# Design review: a minibinder for a CheW-like protein

The target is a CheW-like domain-containing protein from Desulfuromonadales: MEQLLTFCLGGELYGLEIAHIQEVVEAPPLYTIPRAPAAMPGALNFHGSILPVLDLAAFLDFAPGKRDARVLVLSPAVAHLALAVTALRGVVPFAPESLLPTREEQTRESCIRAVLTQGREMINLLDLKTLLGRLESL

The starting design is a 68-residue minibinder: MKLKDDDIKPKLDAERKIDDKGNKYLEADVYAEDKDGEYKYLGTMELYFNNLKEMSKSLTEFFDKYLR

The predicted pose of the binder on its target:
């Protein structure tokens, strides 16, 4: 059974496969880069490598709000990037067959490739391919 | 940006640019302001938002050269 790291963006619950995450870093200092895109609050030092940080809630046009002090460093096989979220939640198991895929047009607009229902909660599975493609158009 | 010397105040002067191939990037000139208010140029870096690996490399090289 595969695992998702779950988190909030605004008031909505999202998930990302654990396999795409290198590490969760607590309260890293951020180095500010003037005139960077508004969704890029800065960069962090991850074991000697400086990685840009993307504020996912800001990038996906959620209303301004809190930002969790913990930051998700993506696997370098995925991208040299770290993600900031509204609030980290936890790790949940899932079976791939339990995913309810979204329509392709909806995926492009929302960066959500599937939905998982767990108890009374709906988890929006983040589509990294779409996210990274949109980030490169900044 | 973290500083290791309280007598030096860094200032970044950055501008959004487009290269010959149409790629957008950020050209960042970095200065240190000493305690007398004089600026010393430290270097320039090019940060390409469409190439996160190269952006990370450029940031890392600058950090290692001027901020450690």
């Amino acid at each position: 059974m595969e695992q998702l790291l779950t988190f909030c963006l605004g008031g909505e619950l999202y998930g990302l496969e654990i396999a795409h995450i290198q590490e969760v870093v607590e309260a890293p200092p951020l180095y500010t880069i003037p005139r960077a895109p508004a969704a890029m609050p800065g960069a962090l030092n991850f074991h000697g490598s400086i990685l840009p940080v993307l504020d996912l809630a800001a990038f996906l046009d959620f209303a301004p709000g809190k930002r969790d002090a913990r930051v998700l460093v993506l696997s370098p096989a995925v991208a040299h990037l770290a993600l900031a979220v509204t609030a980290l939640r936890g790790v949940v198991p899932f079976a791939p067959e339990s995913l309810l895929p979204t329509r392709e047009e909806q995926t492009r607009e929302s960066c959500i490739r599937a939905v998982l229902t767990q108890g009374r909660e709906m988890i929006n599975l983040l589509d990294l391919k779409t996210l990274l493609g949109r980030l490169e158009s900044l | 940006m973290k500083l290791k010397d309280d007598d030096i105040k860094p200032k970044l002067d950055a501008e959004r640019k487009i290269d010959d191939k149409g790629n957008k990037y950020l050209e960042a000139d970095v200065y240190a302001e000493d305690k007398d208010g004089e600026y010393k140029y430290l270097g320039t870096m090019e940060l390409y938002f469409n190439n996160l690996k190269e952006m990370s490399k450029s940031l890392t090289e600058f950090f290692d050269k001027y901020l450690r």

The site combines an exposed loop with a largely hydrophobic surface. The binder's first strand runs along target Pro34 and Arg35 in that loop, while its helix lies across target Ile33, Ile50, Pro52 and Leu81. Target residues are marked as such throughout, and all others belong to the binder.

The structures are modeled rather than measured, so every effect on binding is a prediction. Each mutant is made from the incumbent, the best design so far, and its changes carry forward only if it takes the incumbent's place.

## 1. Positions 15 and 16

This mutant changes glutamate 15 to aspartate and arginine 16 to leucine in the first strand. Glu15 grazes target Arg35, and Arg16 hydrogen-bonds to that residue's backbone. The substitutions reduce predicted affinity, and no reliable pose emerges. Leucine's side chain cannot donate a hydrogen bond, which may contribute.

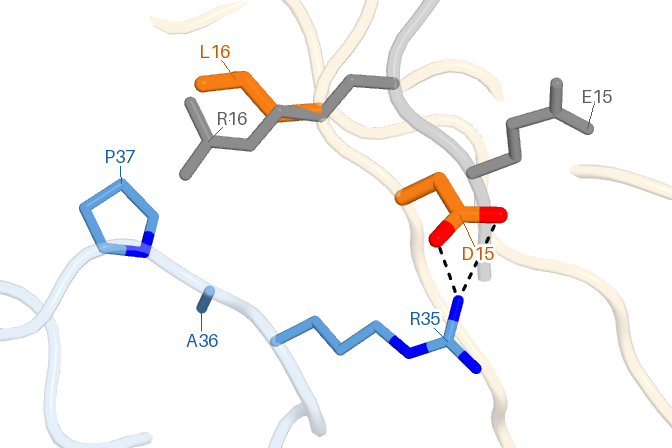
Arginine 16 to leucine and glutamate 15 to aspartate, with old side chains gray, new ones orange, and target Arg35, Ala36 and Pro37 blue. In every panel, a dashed line is a polar contact in that particular model; the discussion ignores those that don't recur across predictions.

## 2. Positions 15 and 16

The same pair beside target Arg35 changes again, glutamate 15 to arginine and arginine 16 to proline. The variant's modeled binding underperforms the incumbent's, and its placement is uncertain. Proline probably disrupts the strand, and because strand side chains alternate faces, Arg15 is unlikely to stand in for Arg16.

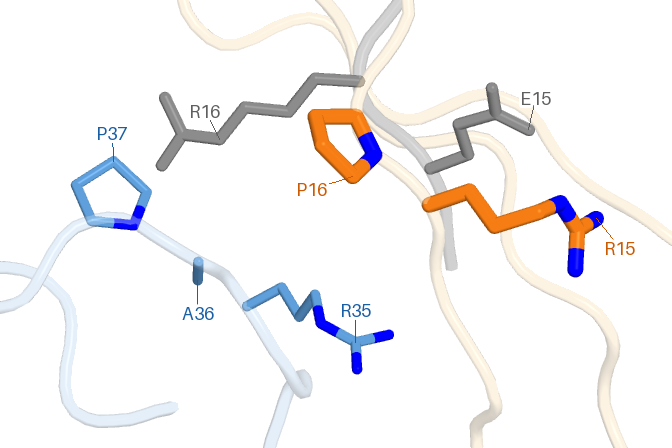
Arginine 16 to proline and glutamate 15 to arginine, near target Arg35, Ala36 and Pro37.

## 3. Positions 59 and 63

The helix takes leucine 59 to isoleucine and phenylalanine 63 to asparagine. Both original residues touch target Ile50, with Leu59 also meeting target Ile33 and Phe63 target Tyr31. I read the prediction as a loss for binding. No dependable complex results, plausibly because small, polar asparagine covers this hydrophobic patch poorly.

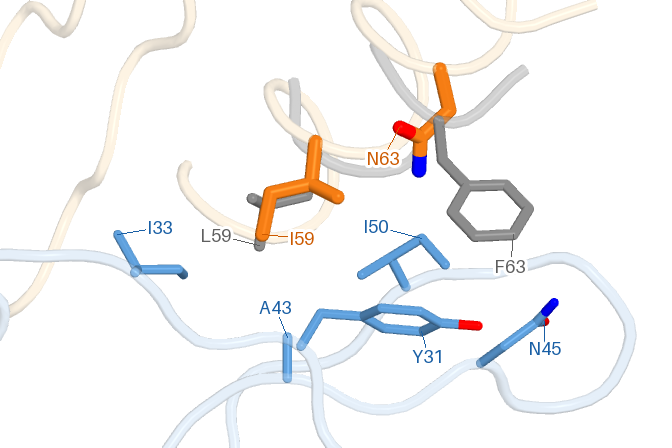
Leucine 59 to isoleucine and phenylalanine 63 to asparagine, overlaid on the earlier pose near target Tyr31, Ile33 and Ile50.

## 4. Positions 16 and 53

Arginine 16 to glutamate replaces the partner of target Arg35, and lysine 53 to proline replaces a helix residue resting on target His80. Against the incumbent, the pair is predicted to lose on binding. The pose is unresolved, but glutamate's inability to donate the bond and proline's restriction of the backbone are both candidate causes.

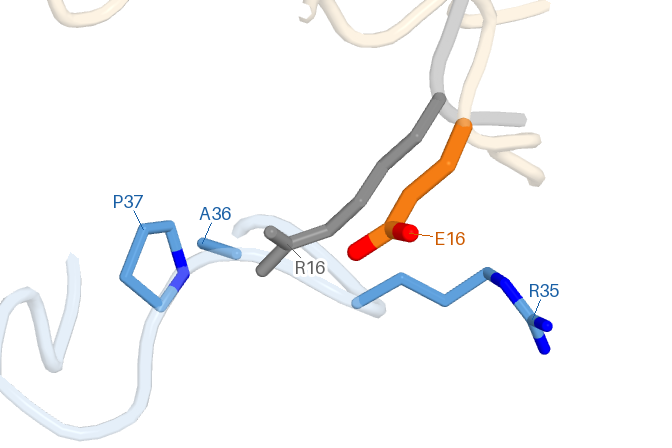
Arginine 16 to glutamate, near target Arg35, Ala36 and Pro37.

## 5. Positions 16 and 52

The changes are arginine 16 to asparagine, at the bond to target Arg35, and leucine 52 to arginine, where the helix meets target Leu81. This mutant is predicted to bind far more loosely, with no trustworthy pose. Asparagine may be too short for the bond, and arginine probably brings charge into a hydrophobic contact.

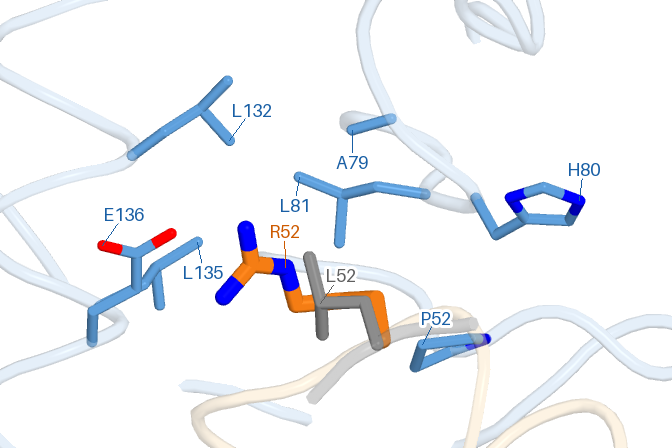
Leucine 52 to arginine, near target Pro52, Leu81 and Leu135.

## 6. Positions 16 and 49

Arginine 16 to isoleucine accompanies phenylalanine 49 to leucine. Arg16 bonds to target Arg35, while Phe49 reaches from a loop to target Pro37 and Met40. If you make these changes, predicted binding goes down. The model cannot place the binder firmly, and losing the Arg16 bond is again a possible cause.

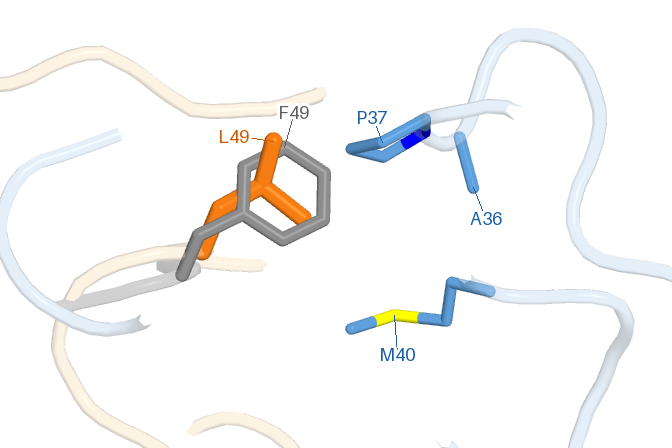
Phenylalanine 49 to leucine, near target Ala36, Pro37 and Met40.

## 7. Positions 14, 41 and 53

This mutant combines alanine 14 to serine, tyrosine 41 to phenylalanine and lysine 53 to phenylalanine. Ala14 touches target Pro34 and bonds through its backbone to target Arg35. Tyr41, in the third strand, has no lasting contact, and Lys53 meets target His80. The substitutions reduce computed affinity.

Ser14 adds a hydrogen bond to the backbone of target Pro34, Phe53 stays on target His80, and Met55 reaches target Met40. These contacts do not explain the loss.

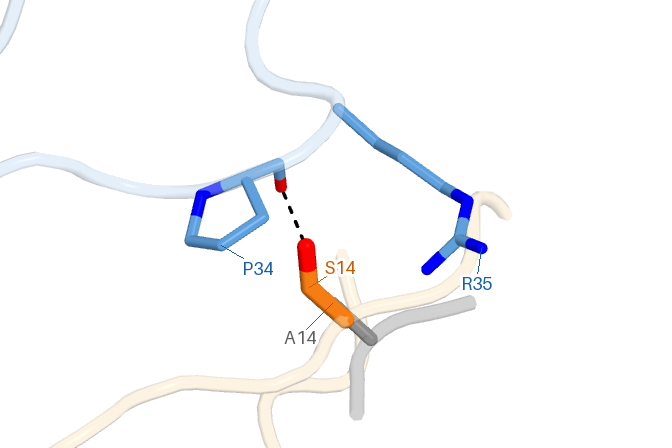
Alanine 14 to serine, beside target Pro34 and Arg35.

## 8. Positions 47 and 63

Leucine 47 to glutamine alters a third-strand residue that brushes target Ile33, and phenylalanine 63 to asparagine replaces the ring on target Tyr31 and Ile50. The variant underperforms the incumbent in predicted binding and has no clear pose. Both changes make hydrophobic positions polar, which could weaken the interface or the fold.

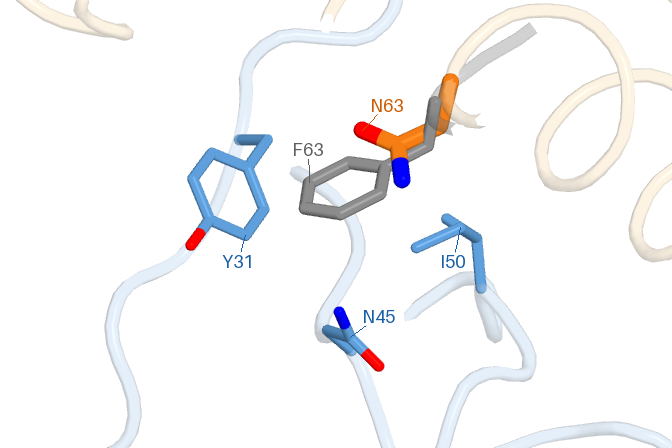
Phenylalanine 63 to asparagine, near target Tyr31, Asn45 and Ile50.

## 9. Positions 59 and 60

Here the helix takes leucine 59 to tyrosine and threonine 60 to tryptophan. Leu59 sits against target Ile33 and Ile50, and Thr60 hydrogen-bonds to the latter's backbone. As I see it, this is a large predicted loss for binding. No convincing pose remains, perhaps because the bulky rings keep the helix from seating.

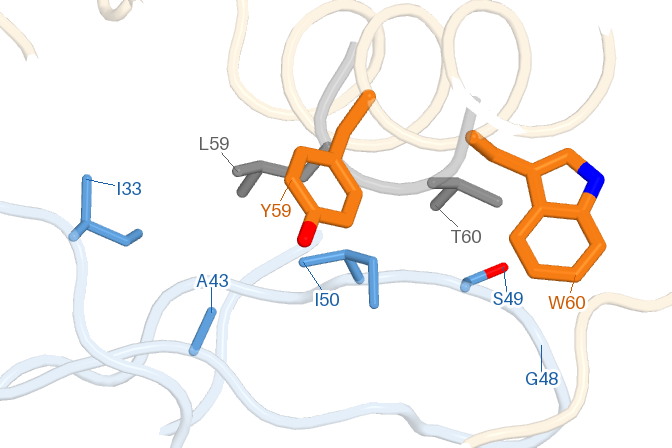
Leucine 59 to tyrosine and threonine 60 to tryptophan, near target Ile33, Ser49 and Ile50.

## 10. Positions 12, 49 and 55

The changes are leucine 12 to alanine, phenylalanine 49 to methionine and methionine 55 to glycine. Leu12 touches target Pro34, Phe49 target Pro37 and Met40, and Met55 target Pro52. Against the incumbent, the mutant loses heavily on computed binding. Its pose is uncertain; the smaller side chains probably give up packing, and glycine may loosen the helix.

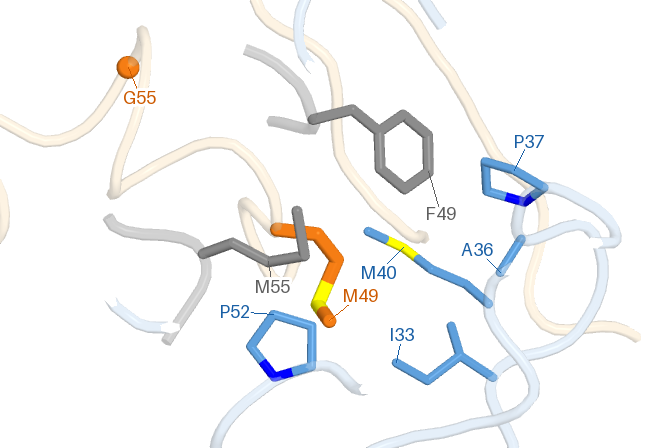
Phenylalanine 49 to methionine and methionine 55 to glycine, overlaid on the earlier pose near target Pro37, Met40 and Pro52.

## 11. Positions 14 and 24

Alanine 14 to serine, beside target Pro34 and Arg35, comes with lysine 24 to glutamine, at a second-strand position skimming target Ser137 and Leu138. The pair is predicted to bind more loosely. Ser14 bonds to the backbone of target Pro34, but its backbone bond to target Arg35 is absent, and Gln24 makes no regular contact. Either change could be responsible.

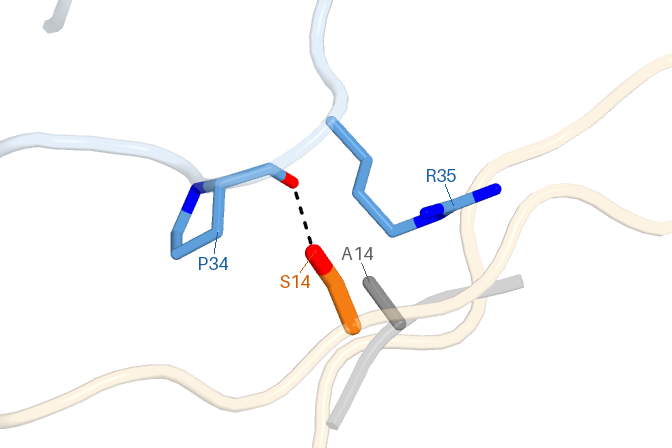
Alanine 14 to serine, with target Pro34 and Arg35.

## 12. Positions 7, 12 and 49

This mutant joins aspartate 7 to glutamate, leucine 12 to phenylalanine and phenylalanine 49 to leucine. Asp7, in the N-terminal loop, has no consistent contact; Leu12 touches target Pro34, and Phe49 target Pro37 and Met40. If you make all three changes, predicted binding goes up sharply, and this becomes the incumbent.

The pose shifts. Phe12 rests on target Ile33, Leu49 keeps target Pro37, and Glu7 stays unengaged. The Ile8 backbone now bonds to target Asn45, and Lys9 and Pro10 meet target Tyr31. Meanwhile Asn50, Lys53 and Met55 leave target Glu136, His80 and Pro52, respectively. The ring at 12 may favor a seating that engages the N-terminal loop, although no change is tested alone.

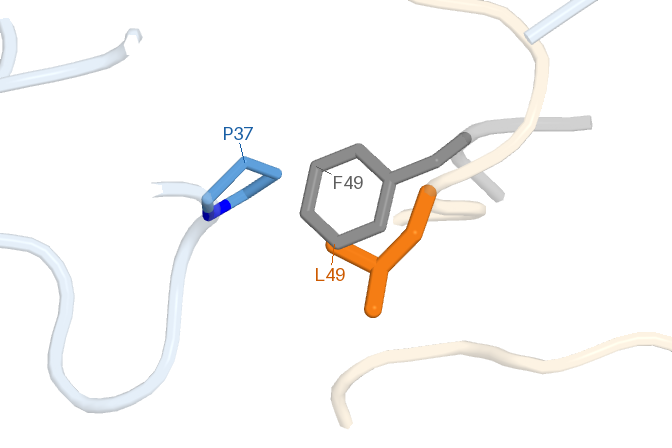
Phenylalanine 49 to leucine beside target Pro37, with the old binder overlaid on the new pose.

## 13. Positions 14 and 28

Alanine 14 to serine, against target Pro34, is paired with alanine 28 to isoleucine, at a second-strand position without a stable contact. The substitutions reduce predicted affinity. Ser14 bonds with target Pro34 and Arg35, Ile28 grazes target Ile33, and Phe12 gains target Tyr31. However, Leu47 loses target Ile33 and Leu52 loses target Leu81, so the larger Ile28 may be disturbing the packing.

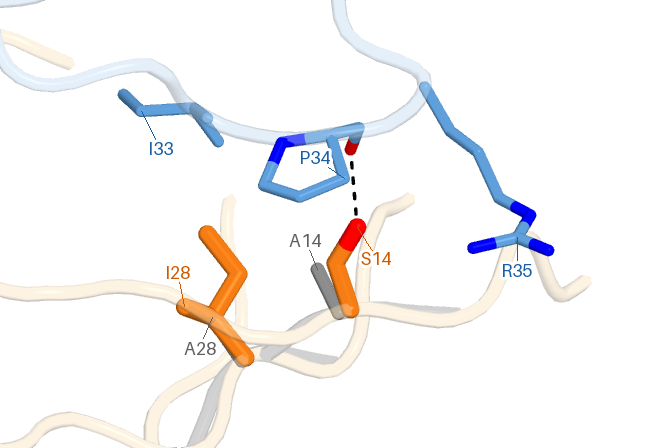
Alanine 14 to serine and alanine 28 to isoleucine, near target Ile33, Pro34 and Arg35.

## 14. Positions 12 and 63

Phenylalanine 12 to arginine and phenylalanine 63 to tryptophan replace the rings on target Ile33 and Ile50, respectively. The variant's modeled binding falls short of the incumbent's. Trp63 covers target Tyr31 and Ile50, but Arg12 finds no steady partner. The binder shifts, picking up target Pro34, Pro52 and His80 while residues 8 to 10 release target Asn45 and Tyr31, apparently a poor exchange.

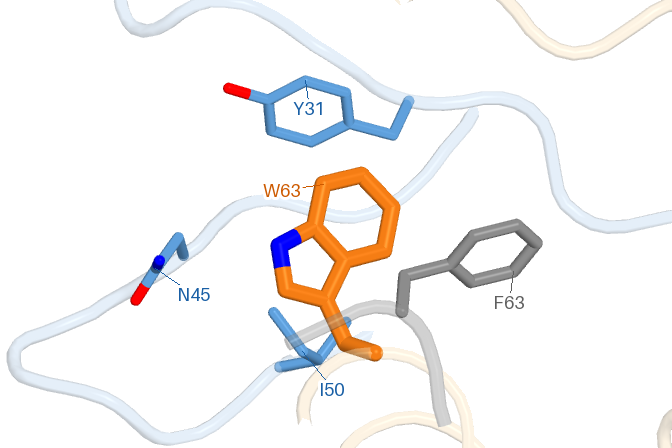
Phenylalanine 63 to tryptophan near target Tyr31, Asn45 and Ile50, with the old binder overlaid on the new pose.

## 15. Positions 8 and 12

The changes are isoleucine 8 to threonine, where the backbone bonds to target Asn45, and phenylalanine 12 to isoleucine, over target Ile33. I read this as a large loss for predicted binding. Thr8 disengages, Ile12 moves to target Pro34, and Lys9 and Pro10 lose contacts, as does the Leu52 backbone. Several helix contacts of the starting design return, suggesting that Phe12 helps hold the newer pose.

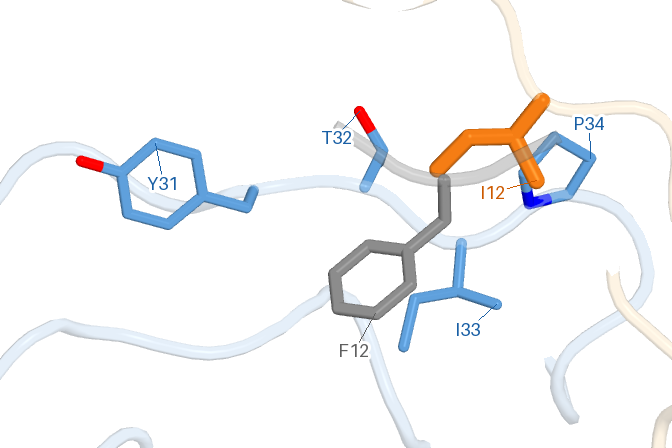
Phenylalanine 12 to isoleucine, near target Tyr31, Ile33 and Pro34.

## 16. Positions 7 and 52

Glutamate 7 to phenylalanine accompanies leucine 52 to arginine. Glu7 has no regular partner, whereas Leu52 nestles among target Met40, Pro52, Leu81 and Leu135 and shares a backbone hydrogen bond with the last. Against the incumbent, the pair is expected to lose badly on binding. As in mutant 5, no reliable pose emerges, probably because this hydrophobic pocket accommodates charge poorly.

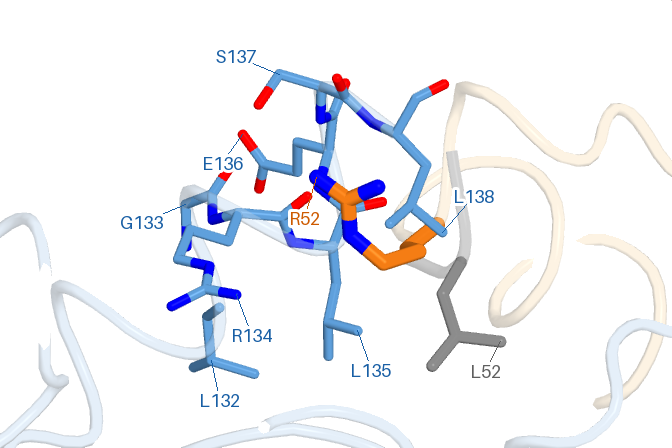
Leucine 52 to arginine, overlaid on the earlier pose near target Leu132, Leu135 and Leu138.

## 17. Positions 60 and 63

Threonine 60 to leucine and phenylalanine 63 to tryptophan alter the helix over target Ile50, which Thr60 only brushes and Phe63 presses against. This mutant is predicted to bind much more loosely. Leu60 reaches target His80 and Trp63 retains target Ile50, so the contacts leave the size of the drop unexplained.

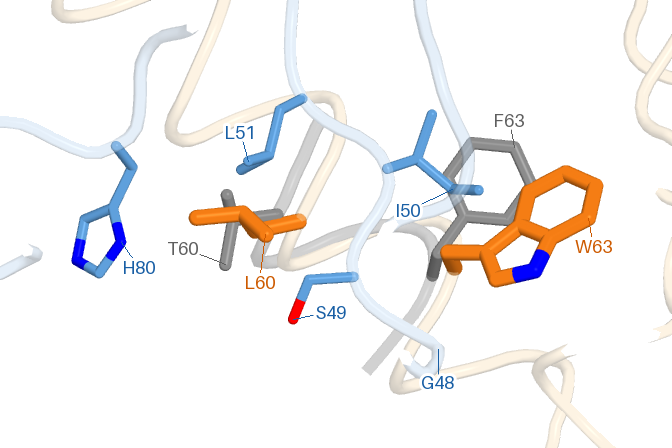
Threonine 60 to leucine and phenylalanine 63 to tryptophan, near target Ser49, Ile50 and His80.

## 18. Positions 8 and 53

This mutant changes isoleucine 8 to phenylalanine and lysine 53 to leucine. The Ile8 backbone bonds to target Asn45, and Lys53 forms a salt bridge with target Glu136. With both changes, computed binding goes up, and the mutant becomes the incumbent.

Phe8 keeps the backbone bond and adds packing against target Ile50. Leu53 meets target Leu132, Leu135 and Glu136, while Leu52 trades target Leu81 for target Leu138. The added hydrophobic contact plausibly outweighs the lost salt bridge, though the two contributions cannot be separated.

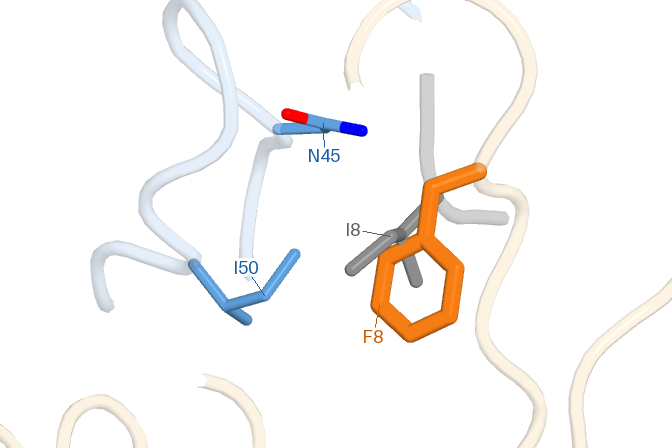
Isoleucine 8 to phenylalanine, beside target Asn45 and Ile50.

## 19. Positions 5 and 14

Aspartate 5 to lysine comes with alanine 14 to serine. Asp5 touches target Gly48 and bonds through its backbone to target Asn45, while Ala14 rests on target Pro34. The substitutions enhance predicted affinity, and both carry forward.

Lys5 keeps the bond to target Asn45, lies against target His47 and pairs backbones with target Gly48. Asp6 gains a hydrogen bond to target His47, and Ser14 bonds to the backbone of target Pro34. A better-anchored N-terminal loop is a plausible reason. Ser14 makes the same bond in three losing mutants, so its own value remains unclear.

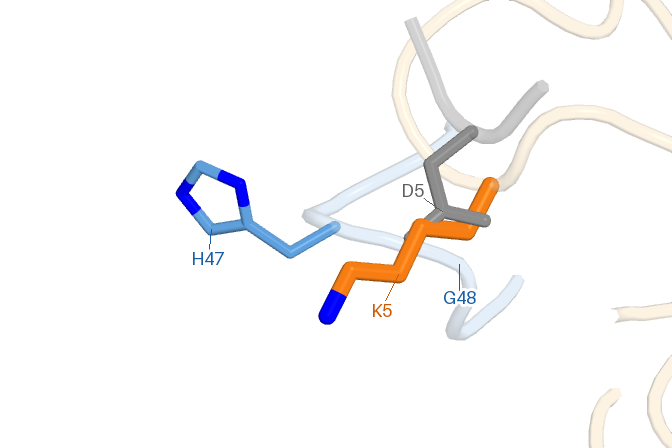
Aspartate 5 to lysine, beside target His47 and Gly48.

## The resulting design

Mutant 19 is the best overall, with far better predicted binding than the start and a confidently modeled interface. It carries Glu7, Phe12 and Leu49 from mutant 12, Phe8 and Leu53 from mutant 18, and its own Lys5 and Ser14.

Its sequence is: MKLKKDEFKPKFDSERKIDDKGNKYLEADVYAEDKDGEYKYLGTMELYLNNLLEMSKSLTEFFDKYLR

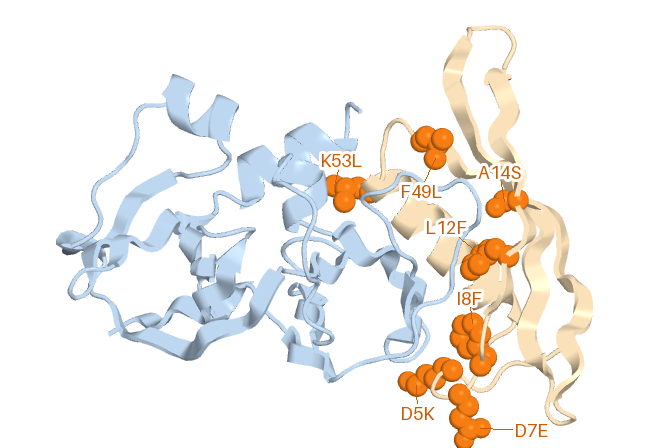
The final complex, with the target pale blue, the binder pale orange and side chains that differ from the start as orange spheres.

## What this target wants

The predictions favor hydrophobic cover over target Ile33 and Ile50, supplied by aromatic Phe8, Phe12 and Phe63 together with Pro10, Leu47 and Leu59. They also favor leucines at 52 and 53 against the target's C-terminal leucines. Every mutant combines changes, so these preferences for individual positions are inferences.

Around that center, the favored design hydrogen-bonds to the target's backbone: Arg16 to target Arg35, the small hydroxyl residues Ser56 and Thr60 to target His80 and Ile50, and Lys5 to target Gly48. Its N-terminal loop also lies along target Asn45 and His47.

The predictions argue against replacing Arg16 or Phe12, putting arginine at 52, using asparagine or tryptophan at 63, or enlarging Thr60. Mutants that bring proline or glycine into the contacting strand or helix also fare poorly. An extra contact does not by itself ensure better predicted binding, so check each change for its effect on the whole pose, especially the hold of the N-terminal loop.